Designing a minibinder against a DUF3992 domain-containing protein

The target was a DUF3992 domain-containing protein from Chengkuizengella, or possibly one domain of it: MSKYYVAPWKRESIKDCKDKEISVSCDCCPVEIDTVSPGFDLACGDSFNIFNSNMGVTIIGEITLEADSECGLNVIVTANEVNTPLEIPPSNDMSTPNILSIAFKCVTNIRVECTGTGNGCIGSADFSIIERCITNGKVLK

The starting binder was an 82-residue minibinder: MLEEQLRLHDEEGSASLEAKNPDGERYLAYAEKVGKYYEVILFKIDDEGNLHPQMSFMFRFKRKAVKLIVKLYEVYKRYRSN

Backbone model:
């Protein structure tokens, strides 16, 4: 059975959404990008950014660490300039992958770090990405 | 069609598609091989032709990166910012 981890987003992000009173233009349509499957094949000790954006987006999805990974995976989600570290341990039995479920608003970066000793971290994500209309989105840098 | 024209040949090089939305804004969905990965970057093209990165993704497989380039093109040709 795959081990399921609940991201902390559900509590704090809901409050943030309720506190945002943004006047959004009728001419602005959210952009939705489904079924984005980035991936990683890292040696233990390596890391990189699996996703980056200069604008905050909503990301809903899963990150899977394949069962033959011998190292654990740290997943660092940057949302509203706050880093949320999450962990996926390696499989106990080398046959059952471990899966982290995430749901975050205002995401600008997701970094994966392979930690431990052994034959690394192999896996993928499956994301839906929602770019909202931005009331202050006048200039892109 | 465009998907067929966006092949990453010879395991080298890059592929891109430019989208122009209804407001006249230009975007470039770009992919290239970076080590053993395929990186996709969405750029916005300003009035002077400069590229401004908007999003980036890392893929293990070429087919997934090419699929995203096409998806970004389809999404951003319909995108309205105002």
């Amino acid at each position: 059975m795959s081990k399921y981890y609940v991201a902390p987003w559900k509590r704090e992000s809901i409050k943030d959404c309720k506190d945002k009173e943004i006047s959004v233009s009728c001419d602005c349509c959210p952009v939705e990008i489904d079924t984005v499957s980035p991936g990683f094949d890292l040696a233990c000790g390596d890391s990189f950014n699996i996703f980056n954006s200069n604008m905050g987006v909503t990301i809903i999805g899963e990150i899977t660490l394949e069962a033959d990974s011998e190292c654990g995976l740290n997943v660092i989600v940057t949302a509203n300039e706050v880093n949320t570290p999450l962990e996926i341990p390696p499989s106990n039995d080398m046959s059952t992958p471990n899966i982290l479920s995430i749901a975050f608003k205002c995401v600008t970066n997701i970094r994966v770090e392979c930690t431990g000793t052994g034959n690394g971290c192999i896996g993928s994500a499956d994301f839906s990405i929602i770019e909202r209309c931005i009331t202050n989105g006048k200039v892109l840098k | 069609m465009l998907e067929e024209q966006l092949r990453l040949h010879d395991e080298e090089g890059s592929a891109s598609l430019e989208a122009k939305n209804p407001d006249g804004e230009r975007y470039l969905a770009y992919a290239e091989k970076v080590g053993k990965y395929y990186e996709v970057i969405l750029f916005k093209i300003d009035d002077e032709g400069n590229l401004h990165p908007q999003m980036s993704f890392m893929f293990r497989f070429k087919r997934k990166a090419v699929k995203l380039i096409v998806k970004l093109y389809e999404v951003y040709k319909r995108y309205r910012s105002n």

The site consisted mostly of strands. The binder's fourth strand made backbone hydrogen bonds with target Gly39 and the stretch from Ile50 to Asn54, while its second helix lay against target Val31, Ile33 and Val36. Binder Lys36 and Arg60 formed salt bridges with target Asp41 and Glu66, respectively.

All structures and binding outcomes here were computed, and none was measured. A script chose the edits, applying each set to the best design so far, which we will call the incumbent.

1. We began with binder tyrosine 30 to leucine and methionine 55 to leucine. Tyr30, in the second strand, had no lasting target contact; Met55, in the fourth, rested against target Ser53. In this variant, predicted recognition of the target improved over the start, and both edits were carried forward. The leucines showed the same contact pattern as their predecessors, but binder Phe57 gained target Pro38 and Phe127, and binder Lys71 hydrogen-bonded to the backbone of target Asp34. The interface may have settled more snugly, though neither edit could be credited alone.

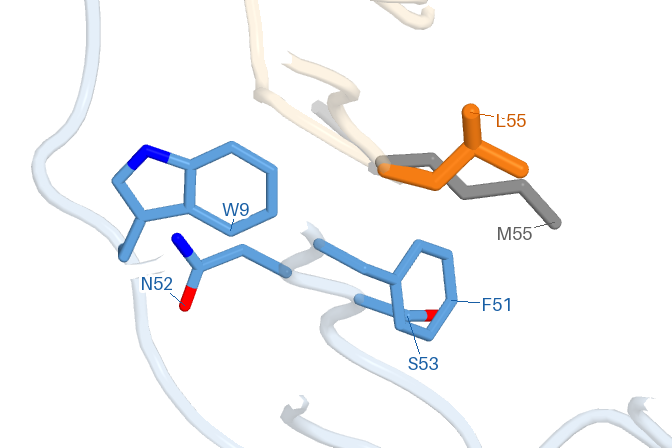
Methionine 55 to leucine near target Trp9, Phe51, Asn52 and Ser53, with the old side chain gray, the new one orange and target residues blue. Each close-up shows one of several predicted models, with close polar atoms joined by dashes; the description keeps to bonds found in a majority of the models.

2. Next came leucine 51 to asparagine and leucine 55 to asparagine, both in the binder's fourth strand. Leu51 touched target Val6 and shared backbone hydrogen bonds with Tyr5 and Ala7; binder Leu55 met target Ser53. Bearing these substitutions, the binder was predicted to bind far less strongly, and the incumbent stayed. The variant could not be placed reliably on the target. Asparagine is polar and a poor strand former, so both packing and strand pairing may have suffered.

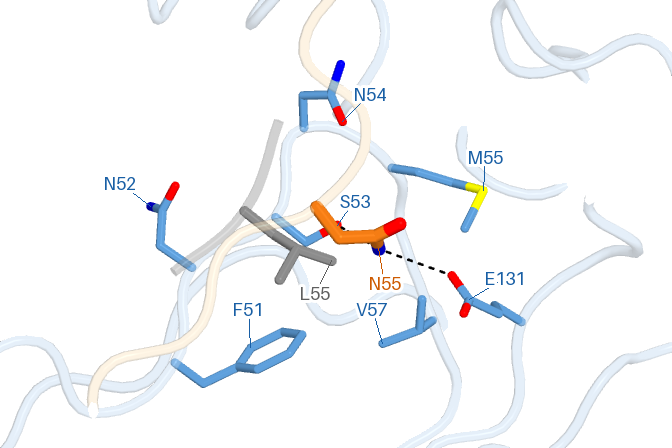
Leucine 55 to asparagine, with target Phe51 through Met55, Val57 and Glu131.

3. On the same strand, this design changed serine 56 to tyrosine and phenylalanine 59 to tryptophan. Ser56 lay against target Trp9 and paired its backbone with target Asn52; Phe59 covered target Val36, Ser37 and Pro38. The binder bearing these edits greatly underperformed the incumbent in the prediction and was dropped. No dependable arrangement of the complex emerged. Both side chains grew, so crowding at either position was a plausible cause.

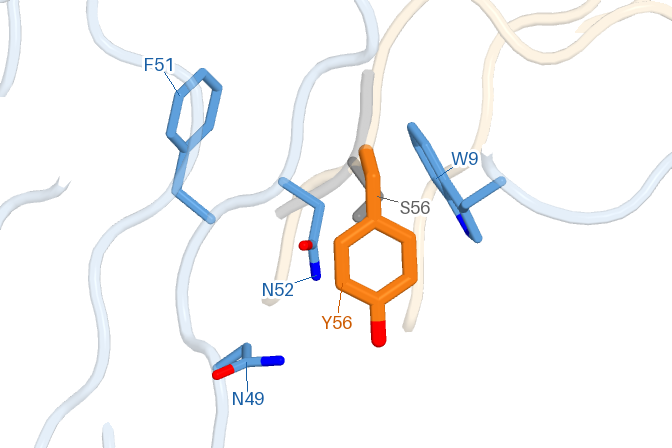
Serine 56 to tyrosine, beside target Trp9, Asn49, Phe51 and Asn52.

4. Here the edits were leucine 30 to tyrosine, a reversal, and tyrosine 79 to arginine. Binder Leu30 had no regular partner, and Tyr79, in the tail, grazed target Ile134. The computed effect on binding was about neutral, and neither edit was kept. Tyr30 now touched target Met1, Arg79 formed a salt bridge with target Glu131, and binder Leu51 reached target Tyr4. These additions brought no clear benefit, perhaps because peripheral contacts compete with water and restrain flexible segments.

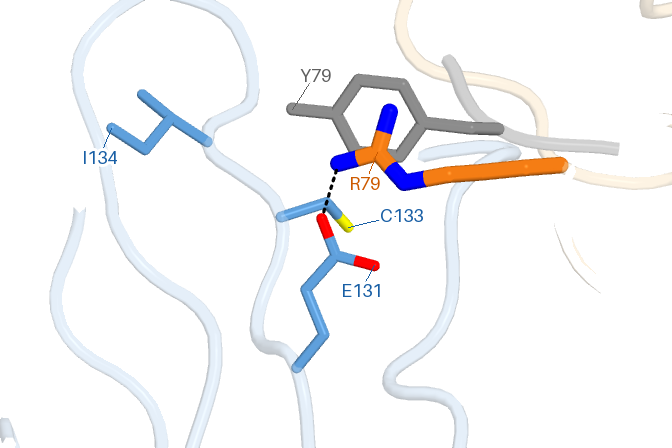
Tyrosine 79 to arginine, with target Glu131, Cys133 and Ile134.

5. This design combined serine 56 to proline with tyrosine 76 to arginine. Binder Ser56 contacted target Trp9 and Asn52, while Tyr76, in the second helix, brushed target Glu131. The modelled variant seemed to bind far less strongly than the incumbent and was set aside. Its position on the target was uncertain. Proline lacks a backbone amide hydrogen and could have disrupted pairing with Asn52, although the arginine may also have contributed.

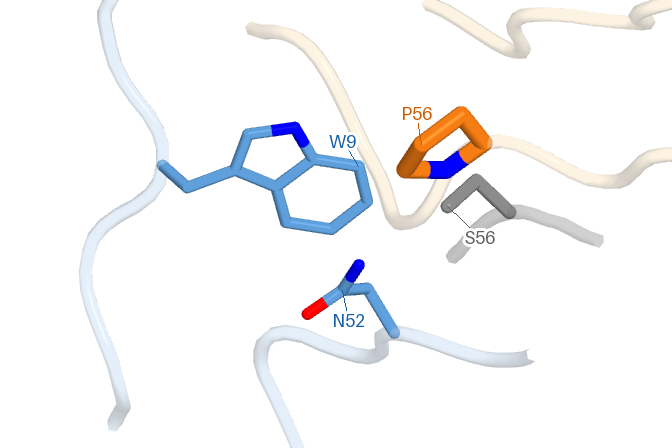
Serine 56 to proline, next to target Trp9 and Asn52.

6. Then came tyrosine 37 to histidine and arginine 80 to glutamate. Tyr37, in the binder's third strand, sat against target Phe40 and Phe48 and hydrogen-bonded to the Asp41 backbone; the tail's Arg80 had no persistent contact. In this variant, predicted recognition about equalled that of the incumbent, which remained. His37 preserved the tyrosine's contacts and added packing against Asp41, while Glu80 stayed free. Binder Tyr79 gained target Cys28, but binder Lys36 lost its hydrogen bond to the Asp41 backbone. Gains and losses may have cancelled.

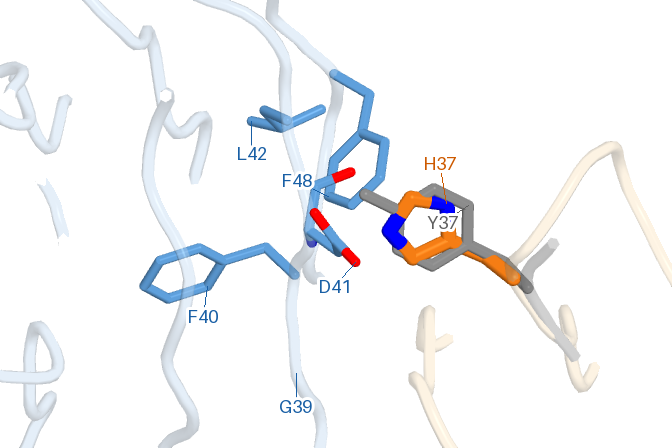
Tyrosine 37 to histidine, among target Gly39 through Leu42 and Phe48.

7. The next edits were lysine 71 to isoleucine and arginine 80 to alanine. Lys71, in the binder's second helix, held target Asp34 through a salt bridge and a hydrogen bond to its backbone; binder Arg80 was unengaged. With these substitutions, the binder was expected to bind much less strongly, and both were discarded. No trustworthy binding geometry appeared. An isoleucine side chain can make neither polar interaction, and its branching suits helices less well, making it the likelier, though unproven, cause.

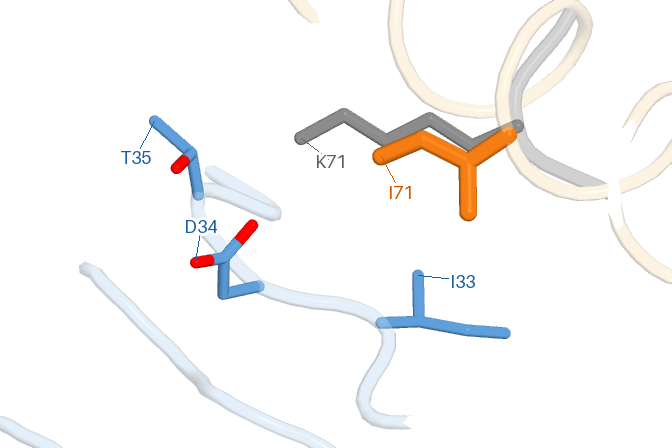
Lysine 71 to isoleucine, alongside target Ile33, Asp34 and Thr35.

8. This design paired tyrosine 37 to glycine with serine 56 to threonine. Binder Tyr37 engaged target Phe40, Asp41 and Phe48, and binder Ser56 met target Trp9 and Asn52. The binder bearing the pair fell far below the incumbent in predicted binding and went no further. Its docking was unresolved. Glycine removed an aromatic ring and probably loosened the strand, so we could not tell whether threonine's extra methyl group also mattered.

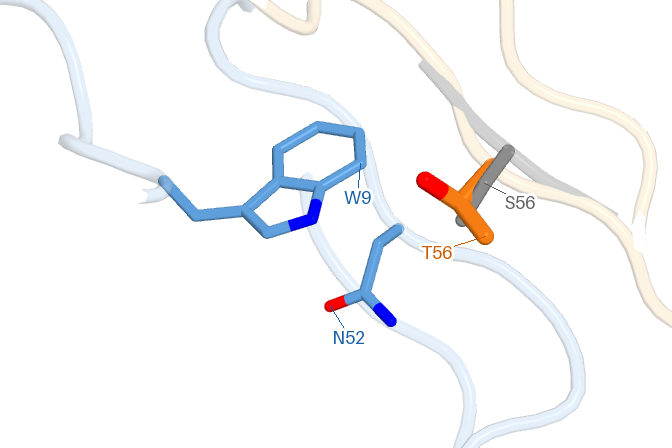
Serine 56 to threonine, with target Trp9 and Asn52.

9. In the binder's second helix, the edits were leucine 68 to alanine and tyrosine 76 to phenylalanine. Leu68 leaned on target Val36, and Tyr76 skimmed target Glu131. The predicted effect on binding was negligible, so the incumbent held. Ala68 only just reached Val36, and Phe76 lightly met target Ile33. Binder Leu51 and Gln54 gained target Tyr4 and Met55, respectively, while binder Phe57 lost target Phe127. Apparently this part of the helix tolerated trimming, possibly helped by compensation elsewhere.

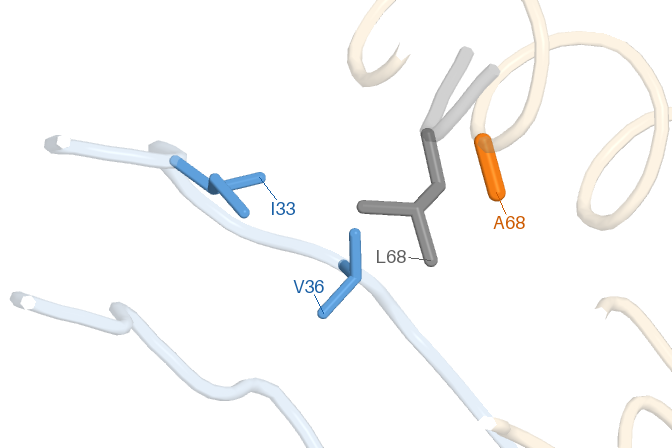
Leucine 68 to alanine, near target Ile33 and Val36.

10. Next were glutamine 54 to asparagine and arginine 78 to methionine. Gln54, in the binder's fourth strand, hydrogen-bonded through its backbone to target Ser53 and Asn54, and through its side chain to the latter. Binder Arg78, in the second helix, had no stable partner. This variant appeared, as modelled, to bind far more weakly than the incumbent and was not retained. Its contacts could not be read with confidence. The shorter amide may have fallen short of target Asn54, though the methionine's effect was not separated.

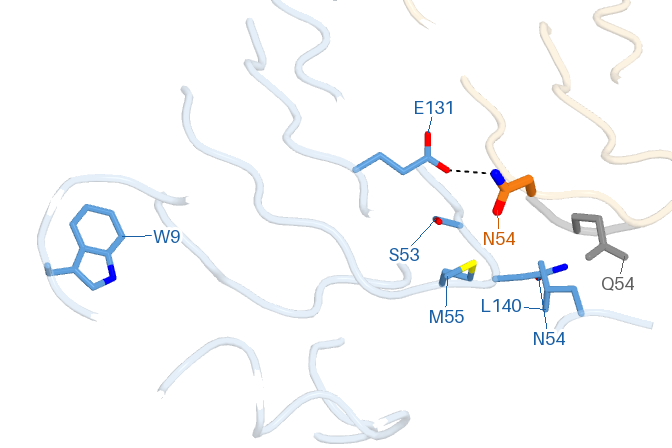
Binder glutamine 54 to asparagine, with target residues including Trp9, Ser53 and Asn54.

11. This design carried proline 53 to threonine and arginine 80 to tryptophan. Pro53, in the binder's fourth strand, nestled against target Ala7 and Trp9; binder Arg80 made no consistent contact. In this variant, computed recognition was far poorer than in the incumbent, which stood. The binder found no well-defined seat. Proline's rigid ring may have shaped the strand against Trp9, or the bulky tryptophan in the tail may have interfered.

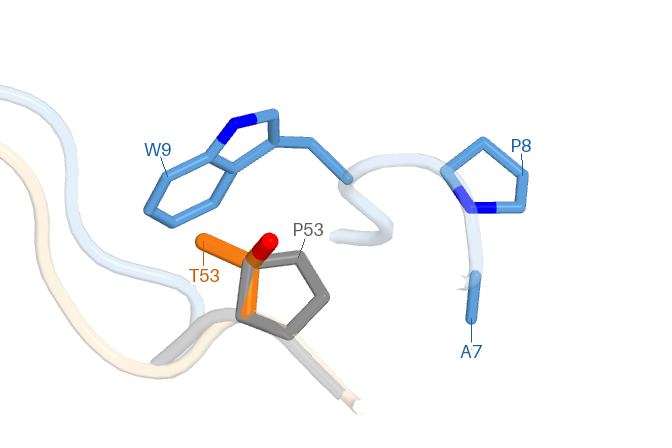
Proline 53 to threonine, beside target Ala7, Pro8 and Trp9.

12. Then came serine 56 to phenylalanine and asparagine 82 to tyrosine. Binder Ser56 adjoined target Trp9 and Asn52, while the binder's terminal Asn82 had no fixed contact. Bearing these substitutions, the binder was predicted to bind far less strongly and was rejected. No reliable complex formed in the model. Tyrosine, proline, threonine and phenylalanine at position 56 had now all accompanied large losses. That suggested a tight spot requiring a small side chain and intact backbone pairing, although each had come with another edit.

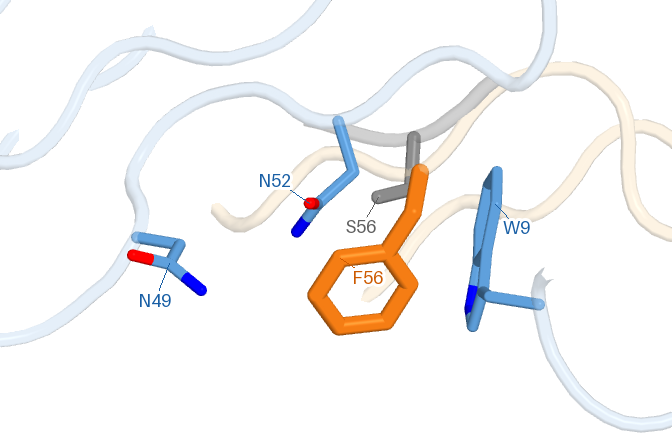
Serine 56 to phenylalanine, near target Trp9, Asn49 and Asn52.

13. Here the edits were asparagine 50 to phenylalanine and lysine 71 to glutamine. Asn50, in the binder's fourth strand, touched target Tyr5; binder Lys71 made its salt bridge and hydrogen bond with target Asp34. The binder bearing both outperformed the incumbent in the prediction and replaced it. Phe50 stayed against Tyr5, plausibly offering better aromatic packing, and binder Leu51 gained target Tyr4. Gln71 gave up the salt bridge, kept the bond to the Asp34 backbone and contacted target Ile33. Set beside the earlier isoleucine, this suggested that hydrogen bonding mattered more than charge at position 71, though neither edit was tested alone.

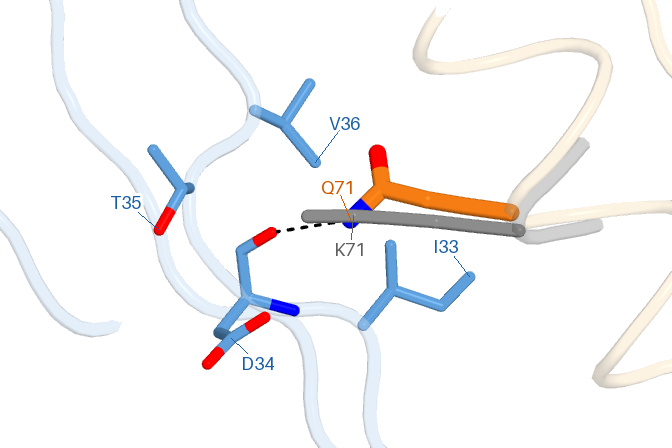
Lysine 71 to glutamine, alongside target Ile33 through Val36.

14. The next design changed arginine 60 to lysine and arginine 78 to lysine. Arg60, in a binder loop, lay over target Gly39 and Phe40 and formed a salt bridge with Glu66; binder Arg78 had no sustained contact. The predicted effect on binding was strongly unfavorable, and both arginines stayed. Yet Lys60 retained those interactions and added a hydrogen bond to the backbone of target Gly123, while Lys78 remained free. Binder Glu18 gained a hydrogen bond to target Tyr4, and binder Gln54 lost its packing against target Asn54. The contacts did not explain so large a drop.

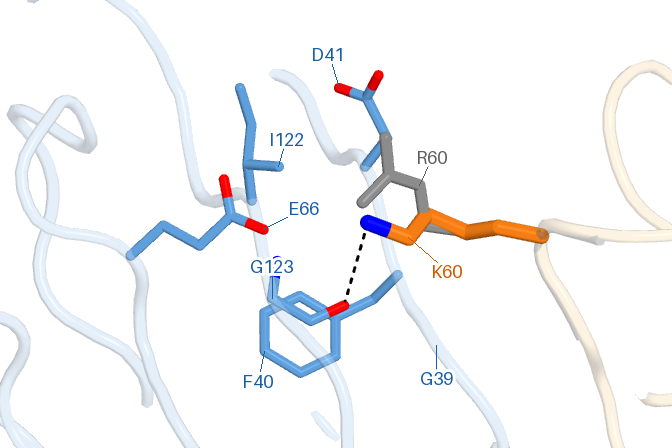
Arginine 60 to lysine, with target residues including Gly39, Phe40, Glu66 and Gly123.

15. This design joined isoleucine 41 to leucine with arginine 80 to tyrosine. Ile41, in the binder's third strand, grazed target Trp9, and in this incumbent Arg80 brushed target Asp27, Cys28 and Cys133. The modelled variant seemed to bind far less strongly than the incumbent and was abandoned. Its placement was doubtful. Such faint original contacts offered little explanation, although losing isoleucine's preference for strands might have unsettled the binder's sheet.

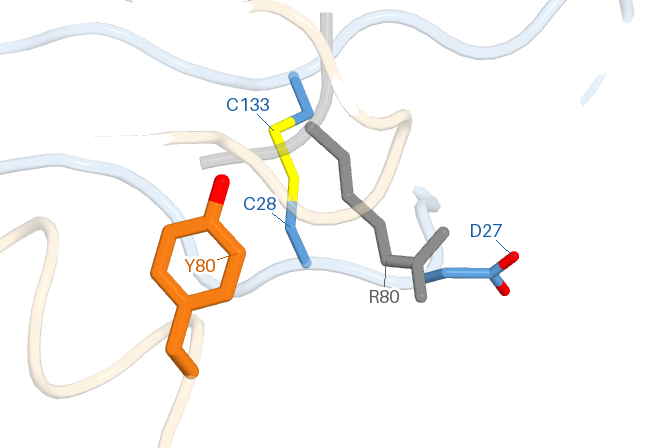
Arginine 80 to tyrosine, near target Asp27, Cys28 and Cys133.

16. Next came aspartate 23 to asparagine and, again, tyrosine 37 to histidine. Asp23, in a binder loop, had no regular target contact; Tyr37 met target Phe40, Asp41 and Phe48 and hydrogen-bonded to the Asp41 backbone. In this variant, predicted recognition improved, making it the new incumbent. His37 kept those contacts, and Asn23 remained unengaged. Binder Leu72 and Tyr76 gained target Ile33 and Val31, respectively, while binder Lys36 lost its bond to the Asp41 backbone. Because histidine had earlier appeared in a neutral design, the gain may have depended on its companion edit or the changed background.

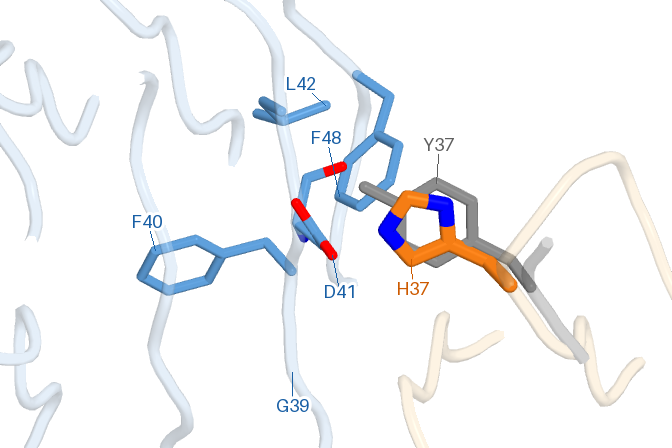
Tyrosine 37 to histidine, with target Gly39, Phe40, Asp41, Leu42 and Phe48.

17. This design carried leucine 28 to phenylalanine and methionine 58 to aspartate. Leu28, in the binder's second strand, lightly touched target Tyr4. Met58, in the fourth, paired its backbone with target Gly39 and Ile50 and laid its side chain against Phe48 and Ile50. With these substitutions, the binder was expected to bind far less strongly, and the incumbent was kept. No convincing bound arrangement emerged. Burying a charge in that hydrophobic patch was probably costly, though the larger residue at position 28 could have contributed.

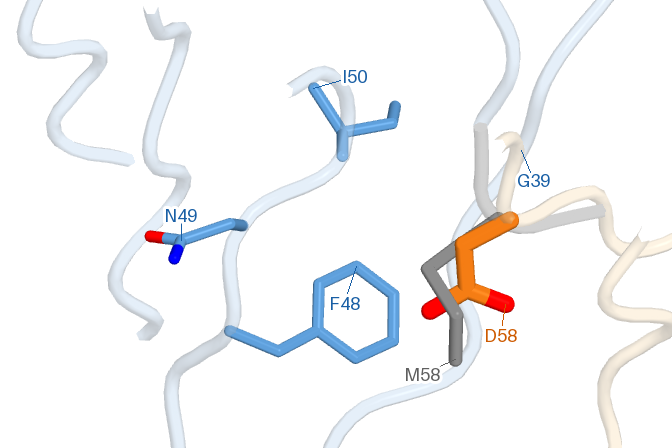
Methionine 58 to aspartate, among target Gly39, Phe48, Asn49 and Ile50.

The best design overall was the sixteenth, which ranked far above the start and had a confidently predicted interface: MLEEQLRLHDEEGSASLEAKNPNGERYLALAEKVGKHYEVILFKIDDEGFLHPQLSFMFRFKRKAVKLIVQLYEVYKRYRSN

It carried aspartate 23 to asparagine, tyrosine 30 to leucine, tyrosine 37 to histidine, asparagine 50 to phenylalanine, methionine 55 to leucine and lysine 71 to glutamine.

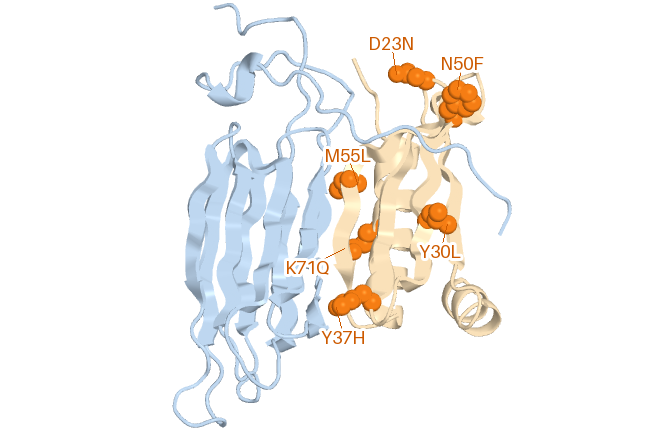
The whole final complex, with the target pale blue, the binder pale orange and side chains that differ from the start as orange spheres.

So what did this target want? Above all, the predictions favored a binder strand, positions 50 to 59, whose backbone paired with target Tyr5, Ala7, Gly39, Ile50, Asn52 and Asn54. Along the binder, they favored hydrophobic side chains at 50, 51, 55 and 57 to 59, with aromatic rings at 50, 57 and 59, together with Pro53, Gln54 and a small serine at 56 beside target Trp9.

Around that strand, the favored binders had a hydrogen-bonding ring at 37 against target Phe40 and Phe48, Lys36 and Arg60 opposite target acids, and a hydrogen-bond donor at 71 for the backbone of target Asp34. A largely hydrophobic helix face covered target Val31, Ile33 and Val36.

The predictions disfavored designs that put asparagine or aspartate in the strand's hydrophobic positions, replaced binder Pro53 or Ser56, shortened Gln54, stripped the ring from 37 or placed isoleucine at 71. Even conservative swaps at binder Ile41 and Arg60 accompanied large predicted losses. Because the edits always came in pairs, each preference for a single position remained an inference.